Client: The target is the exodeoxyribonuclease 7 small subunit from the Bacteroidota/Chlorobiota group.

Target sequence: MSKKEQKNSFESSLKRLEKIVETLEQGEVSLEDSLSLFEEGIHLSKECLETLNKAELKIKQLTKNLNGKFQLTDFEEQ

Starting nanobody, numbered sequentially along the chain: QVQLVESGGGLVQVGGSLRLSCVVSGSIDDFYSMGWYRQAPGKRREMVADIYSSGSTKYAGSVKGRFTISRDNAKKTSYLQMNNVKPEDTGVYYCRLMLNGVYWGQGTQVTVSS

Backbone model:
């Protein structure tokens, strides 16, 4: 996944999650629709978490490469 | 007013291919998800594929590897490419939009003949 696609999909997922929450809070949709929207929210939340996990691993890789050339702090290792 | 219009249904032979389209009309924001459901005669409506606002997808196990859902955000359109169709794929296919609620199209008939 390219940087542009990753950024767009993560931001799009967050914006969609915000809309889902607003819709559910209004209480104007049926139970069946509420369950559908909630299921969509769970899927998007998992996707966001996977994206954050991938970003964390990439940051650790970059920190490791920088340690081969430069002195780095240990804050990212915690 | 939001409306969904499906097209592309029809008769297809076993092992063949068919492409369904669903166009969203009306003013909507860019943060929505779409999907395709189907209903065979005498059966409950079931999920076929979902495509989320992120572009990620989810498929029913019975169609994985054979069907592909995609979207064109500029046209507010979802596509369902049906390949290697089987008799059990026969049914009415419904477009679904997840926005400020759940919206359904009128349905388009797909009939798989041997």
């Amino acid at each position: 996944m390219s940087k542009k696609e990753q950024k767009n999909s993560f931001e799009s997922s967050l914006k969609r999650l915000e809309k889902i929450v607003e819709t559910l809070e209004q209480g104007e949709v049926s139970l069946e629709d509420s369950l559908s929207l909630f299921e969509e929210g769970i899927h998007l939340s998992k996707e966001c978490l996977e994206t954050l996990n991938k970003a964390e691993l990439k940051i650790k890789q970059l920190t490791k490469n920088l340690n081969g050339k430069f002195q780095l702090t240990d804050f990212e290792e915690q | 007013q939001v409306q969904l219009v499906e097209s592309g249904g029809g008769l297809v032979q076993v092992g063949g291919s068919l492409r369904l389209s669903c166009v969203v009309s009306g003013s909507i924001d860019d943060f929505y998800s779409m999907g395709w459901y189907r209903q065979a005669p005498g059966k409950r409506r079931e999920m076929v594929a979902d495509i989320y606002s992120s572009g990620s997808t989810k498929y029913a196990g019975s169609v994985k590897g054979r069907f592909t859902i995609s979207r064109d955000n500029a046209k507010k359109t979802s596509y369902l490419q049906m390949n290697n169709v089987k008799p059990e794929d026969t049914g009415v296919y419904y477009c679904r939009l997840m926005l400020n609620g759940v919206y359904w199209g009128q349905g388009t008939q797909v009939t798989v003949s041997s």

Consultant: Every structure and outcome here comes from computation, and no affinity has been measured.

Client: What does S33T+G101L do to the nanobody?

Consultant: It is predicted to be deleterious. In CDR1, Thr33 keeps the serine's hydrogen bond to target Glu40 and adds packing. In CDR3, Gly101 grazes target Val29 and Leu37, while Leu101 finds no steady partner. Binder Ser53 also stops packing against target Arg16, which may contribute. The starting design remains the current lead.

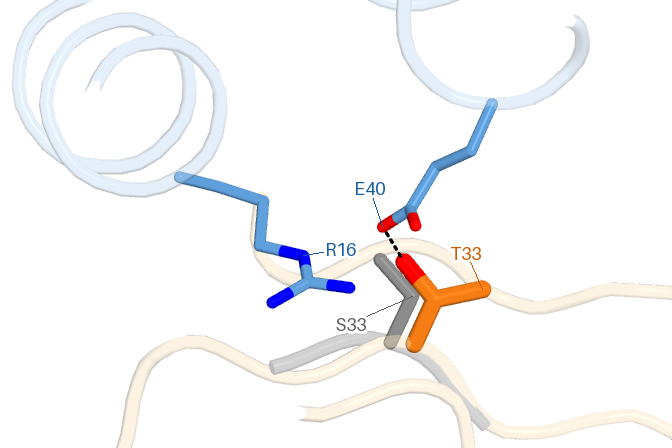
S33T near target Arg16 and Glu40, with the old side chain gray, the new one orange and target residues blue. The close-ups each come from a single predicted structure, whose polar contacts are dashed; the description keeps to bonds found in a majority of the models.

Client: How about F31D+N100L?

Consultant: The prediction is strongly deleterious, with no reliable binding arrangement. Phe31 in CDR1 rests against target Ser12, Lys15 and Arg16, whereas Asn100 in CDR3 only brushes the target. Aspartate might seem suited to those positive neighbors, but it gives up the ring's packing surface. Either mutation could be responsible.

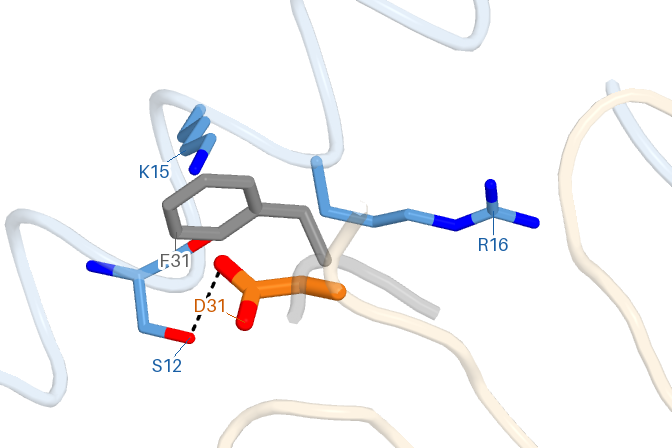
F31D beside target Ser12, Lys15 and Arg16.

Client: And F31H+S33R?

Consultant: This pair is also predicted to be strongly deleterious, and the complex cannot be placed with confidence. Histidine keeps a ring at 31, and arginine could in principle pair with target Glu40. It is much longer than the serine that already reaches Glu40, however, so it may fit poorly.

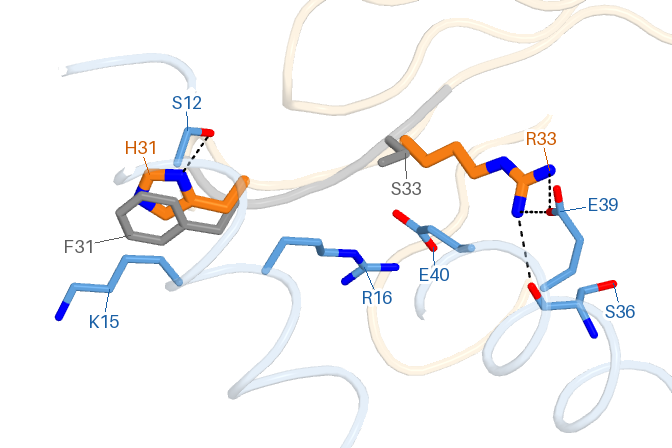
F31H+S33R with target Lys15, Arg16 and Glu40.

Client: What happens with F31S+M98H?

Consultant: It is predicted to be beneficial and becomes the current lead. In CDR3, His98 retains methionine's packing on target Ser36, Leu37 and Glu40, and adds hydrogen bonds to Ser36 and Glu40. A polar ring plausibly suits this partly polar patch. Ser31 packs less than phenylalanine but still touches target Lys15, and both positions keep their backbone bonds to target Arg16. Binder Val102 also gains contact with target Leu37. The credit belongs to the pair.

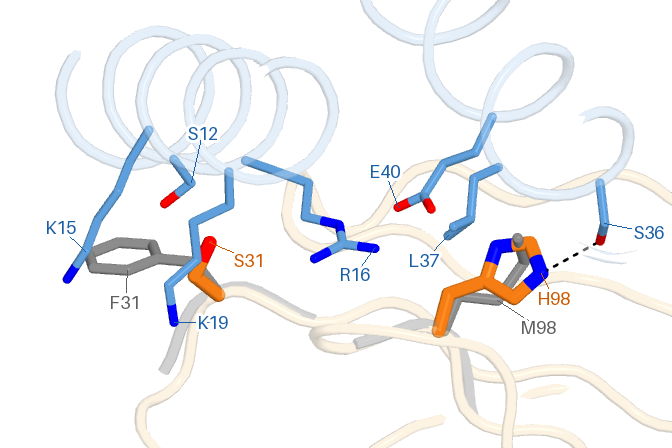
F31S+M98H with target Lys15, Arg16, Ser36, Leu37 and Glu40.

Client: Does S56D+L99V help?

Consultant: No, it is predicted to be deleterious. Ser56 in CDR2 hydrogen-bonds to target His43 and Glu47. Aspartate keeps the His43 bond but loses the other and puts a negative charge beside Glu47, so repulsion is a likely cause. Val99 in CDR3 preserves leucine's backbone bond to target Arg16.

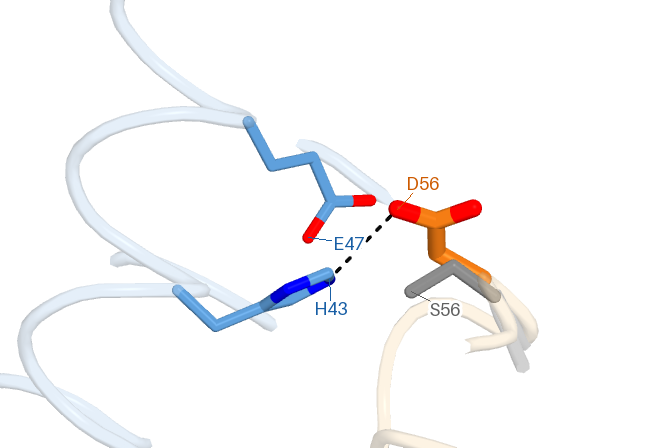
S56D beside target His43 and Glu47.

Client: What about S33W+Y52N?

Consultant: The predicted effect is severely deleterious, leaving no dependable model of the complex. Tyr52 in CDR2 lies across target Glu40, His43 and Leu44, a helical surface that a small asparagine probably cannot cover. Tryptophan also replaces the hydroxyl that links binder Ser33 to Glu40.

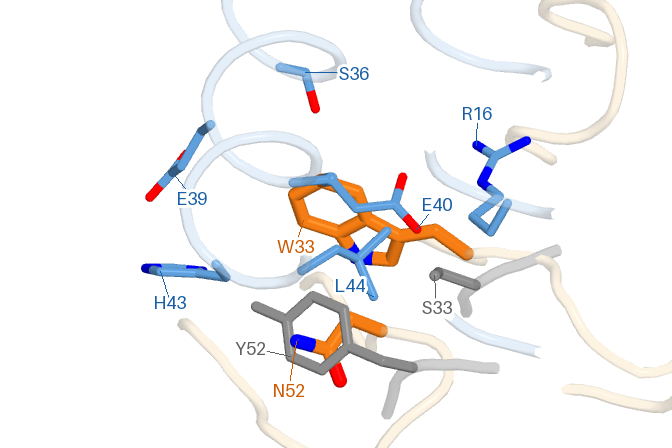
S33W+Y52N with target Glu40, His43 and Leu44.

Client: How does S33N+S53N fare?

Consultant: It is predicted to be highly deleterious, with the binding position uncertain. In the current lead, Ser33 bonds to and packs against target Glu40, while Ser53 in CDR2 only skims target Ser12, Ser13 and Arg16. Both replacements remain polar, and the contacts do not explain so large a loss.

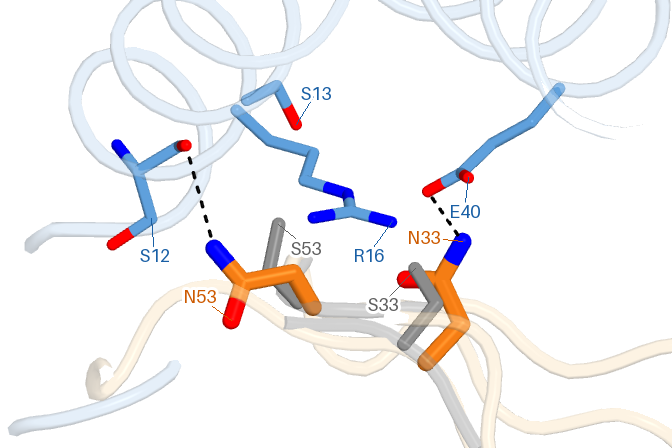
S33N+S53N with target Ser12, Ser13, Arg16 and Glu40.

Client: And Y52Q+H98N?

Consultant: That mutant is predicted to be strongly deleterious, and no trustworthy arrangement emerges. It removes two binder rings that both lie against target Glu40. Amides can form hydrogen bonds, but may not reproduce the rings' packing or geometry.

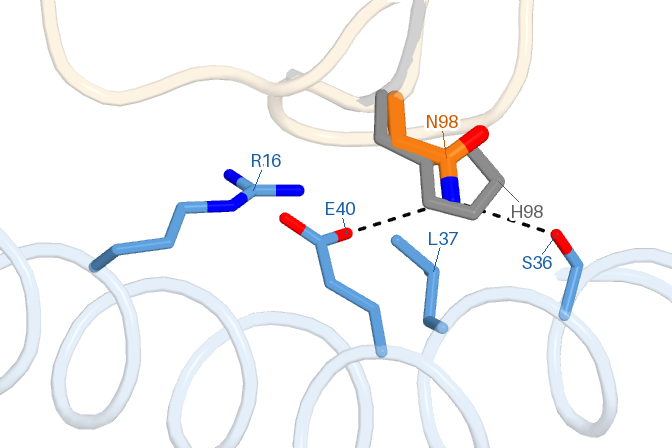
H98N with target Arg16, Ser36, Leu37 and Glu40.

Client: What comes of H98A+V102I?

Consultant: A deleterious change is predicted. Ala98 keeps only the backbone bond to target Arg16, losing histidine's packing and side-chain bonds, and binder Ser33 stops packing on target Glu40. Ile102 in CDR3 adds target Ser36 to valine's contacts with Asp33 and Leu37, apparently too little to compensate.

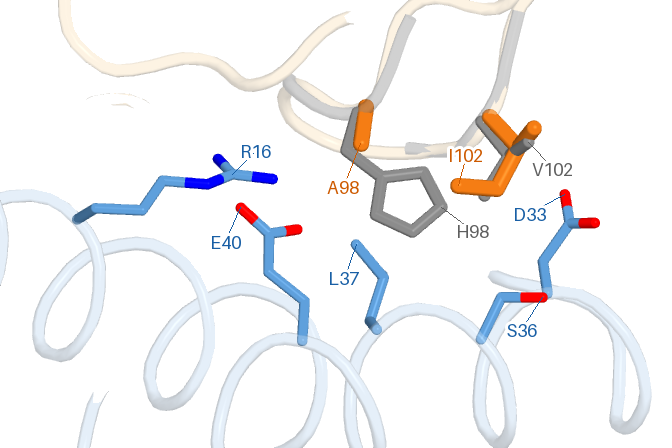
H98A+V102I with target Asp33, Ser36, Leu37 and Glu40.

Client: What about H98S+L99Y?

Consultant: This combination is predicted to be deleterious. Ser98 hydrogen-bonds to target Arg16 and Glu40 but lacks histidine's packing. Binder Ser33 and Val102 also lose packing on target Glu40 and Leu37, respectively. Tyr99 gains a hydrogen bond and packing with target Lys19, yet the pair ranks lower, suggesting that position 98 needs bulk as well as polarity.

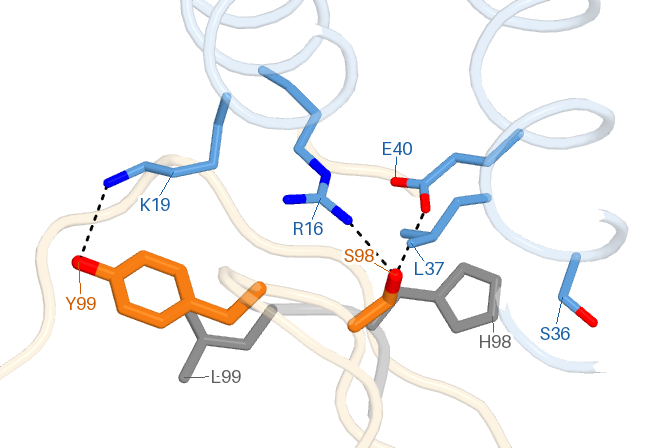
H98S+L99Y with target Arg16, Lys19, Leu37 and Glu40.

Client: How does Y52L+N100Y compare?

Consultant: It is predicted to be severely deleterious, without a reliable docking position. Leucine is hydrophobic but lacks the flat face that Tyr52 lays over target Glu40, His43 and Leu44. Binder Asn100 merely grazes target Thr23, though a bulky replacement there could also do harm.

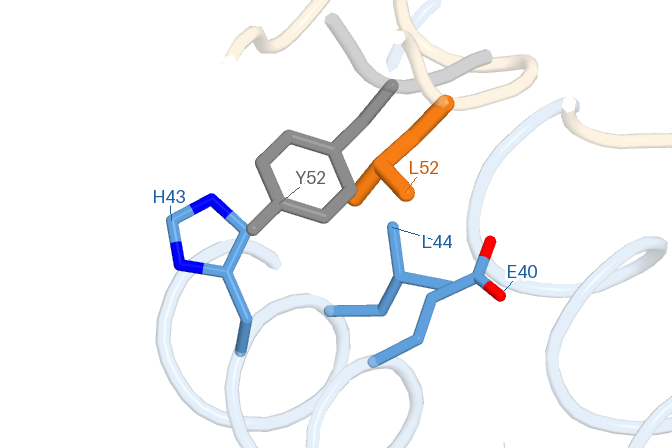
Y52L beside target Glu40, His43 and Leu44.

Client: And S33Y+L99Y?

Consultant: The prediction is beneficial, making this the current lead. Tyr99 again bonds to and packs against target Lys19, now with binder His98 in place. Its ring can rest along lysine's hydrocarbon stem while its hydroxyl offers a polar partner. Tyr33 packs on target Glu40 without serine's hydrogen bond, so that bond appears dispensable. Binder Ser31 and Lys58 gain packing on target Arg16 and His43, respectively, while His98 loses its bond to target Ser36. Neither tyrosine's effect is isolated.

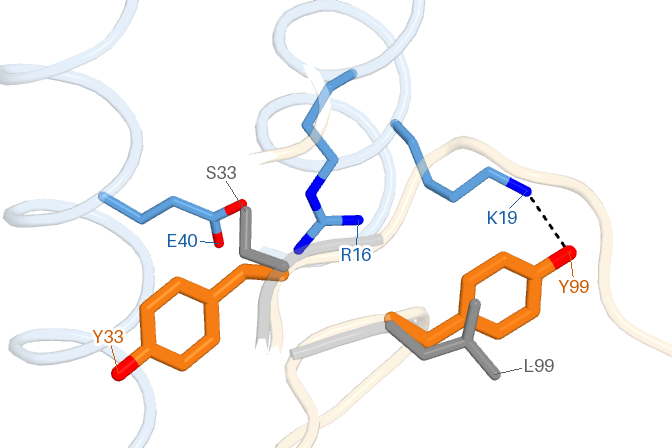
S33Y+L99Y with target Arg16, Lys19 and Glu40.

Client: What does Y32N+Y52Q do?

Consultant: It is predicted to be strongly deleterious, and the complex becomes uncertain. Tyr32 in CDR1 hardly touches target Arg16, whereas Tyr52 covers target Glu40, His43 and Leu44. Every replacement of Tyr52 so far accompanies a large predicted loss, which implicates its ring, although each comes with a second mutation.

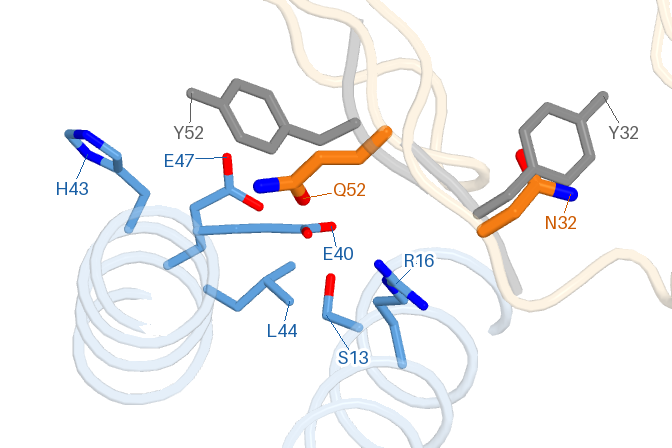
Y32N+Y52Q with target Arg16, Glu40, His43 and Leu44.

Client: What if S31F+H98M restores two starting residues?

Consultant: The reversal is predicted to be highly deleterious, with no convincing bound arrangement. It removes His98's hydrogen bond to target Glu40 and adds bulk where Ser31 meets target Arg16. Both restored residues dock in the starting design, so they may be less compatible with the binder's new Tyr33 and Tyr99.

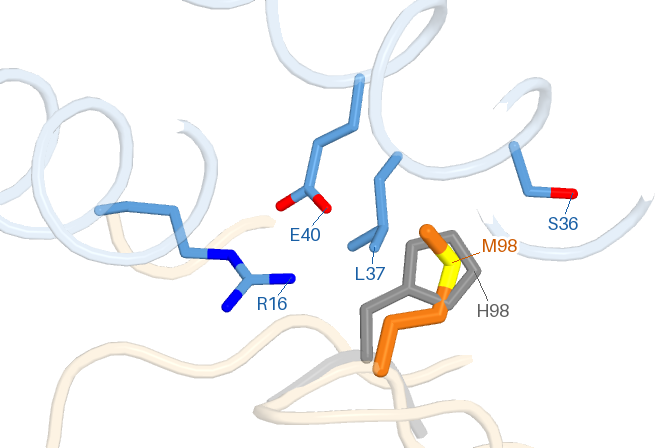
H98M with target Arg16, Ser36, Leu37 and Glu40.

Client: How about S53V+K58R?

Consultant: This mutant is predicted to be beneficial and takes over as the current lead. Ser53 packs only on target Arg16, while Val53 also reaches Ser12 and Leu44, plausibly filling a gap with nonpolar surface. Also in CDR2, Lys58 by now rests on target His43, having lost its original salt bridge to target Glu39. Arg58 restores that bridge, perhaps helped by its broad charged tip. Binder Asp29 gains a salt bridge to target Lys15 too. The two mutations' shares cannot be separated.

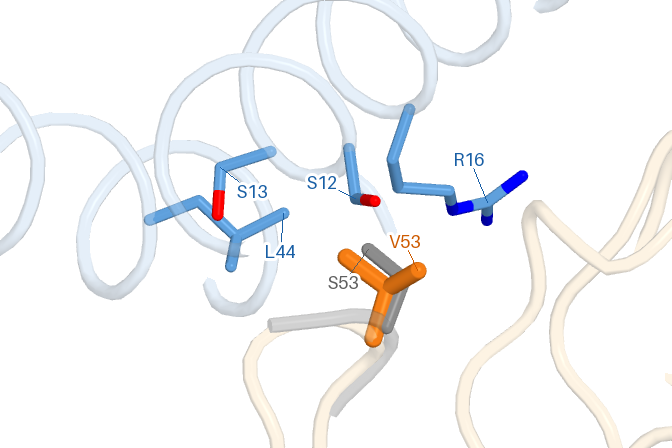
S53V with target Ser12, Ser13, Arg16 and Leu44.

Client: And Y33N+H98Q?

Consultant: A strongly deleterious result is predicted, with no credible placement on the target. Binder Tyr33 packs on target Glu40, while His98 bonds to it and packs on target Ser36 and Leu37. Exchanging both rings for amides probably takes away too much of that fit.

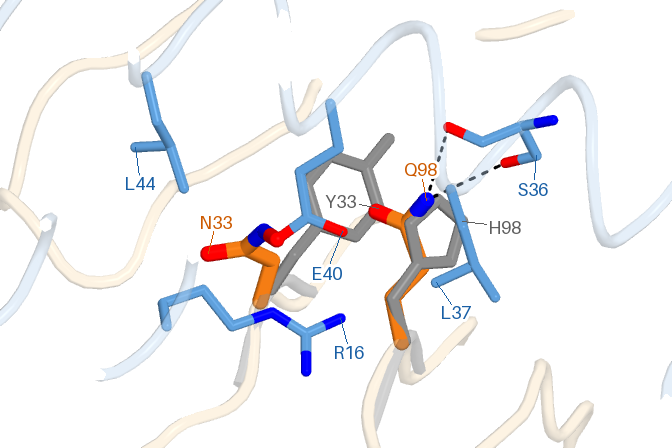
Y33N+H98Q with target Ser36, Leu37 and Glu40.

Client: Which design comes out best overall?

Consultant: The one carrying F31S+S33Y+S53V+K58R+M98H+L99Y. It is predicted to be far better than the start, and its interface is modelled with confidence.

Final sequence: QVQLVESGGGLVQVGGSLRLSCVVSGSIDDSYYMGWYRQAPGKRREMVADIYVSGSTRYAGSVKGRFTISRDNAKKTSYLQMNNVKPEDTGVYYCRLHYNGVYWGQGTQVTVSS

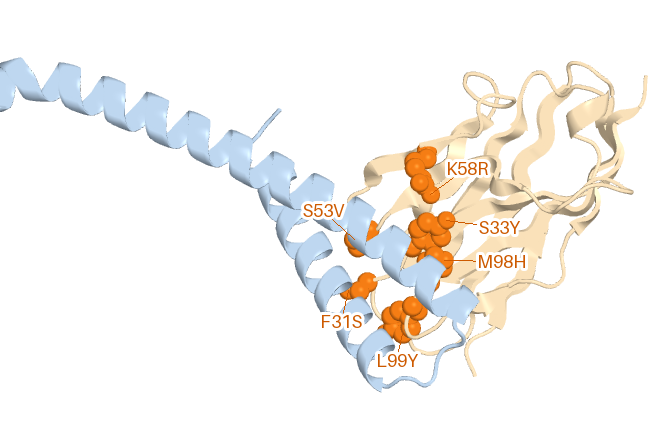
The whole final complex, with the target pale blue, the binder pale orange and side chains that differ from the start as orange spheres.

Client: What does this target want from a binder?

Consultant: The predictions favor rings around target Glu40. Binder Tyr52 covers Glu40, His43 and Leu44, Tyr33 adds packing, and His98 combines a Glu40 hydrogen bond with packing on Ser36 and Leu37. Target Arg16 takes backbone bonds from binder positions 31, 98 and 99, where a small serine at 31 and a tyrosine reaching target Lys19 from 99 fit well. Compact nonpolar valines suit binder positions 53 and 102.

Around that core, the predictions favor matched charges, with binder Asp29 facing target Lys15 and Lys19, and Arg58 facing target Glu39. Binder Ser54 and Ser56 offer neutral hydroxyls to target Glu47, and Arg96 bonds to target Ser36. They disfavor a negative charge beside Glu47, replacing Tyr52, or trading His98 for a small residue or an amide. Because all mutations come in pairs, each single-position preference remains an inference.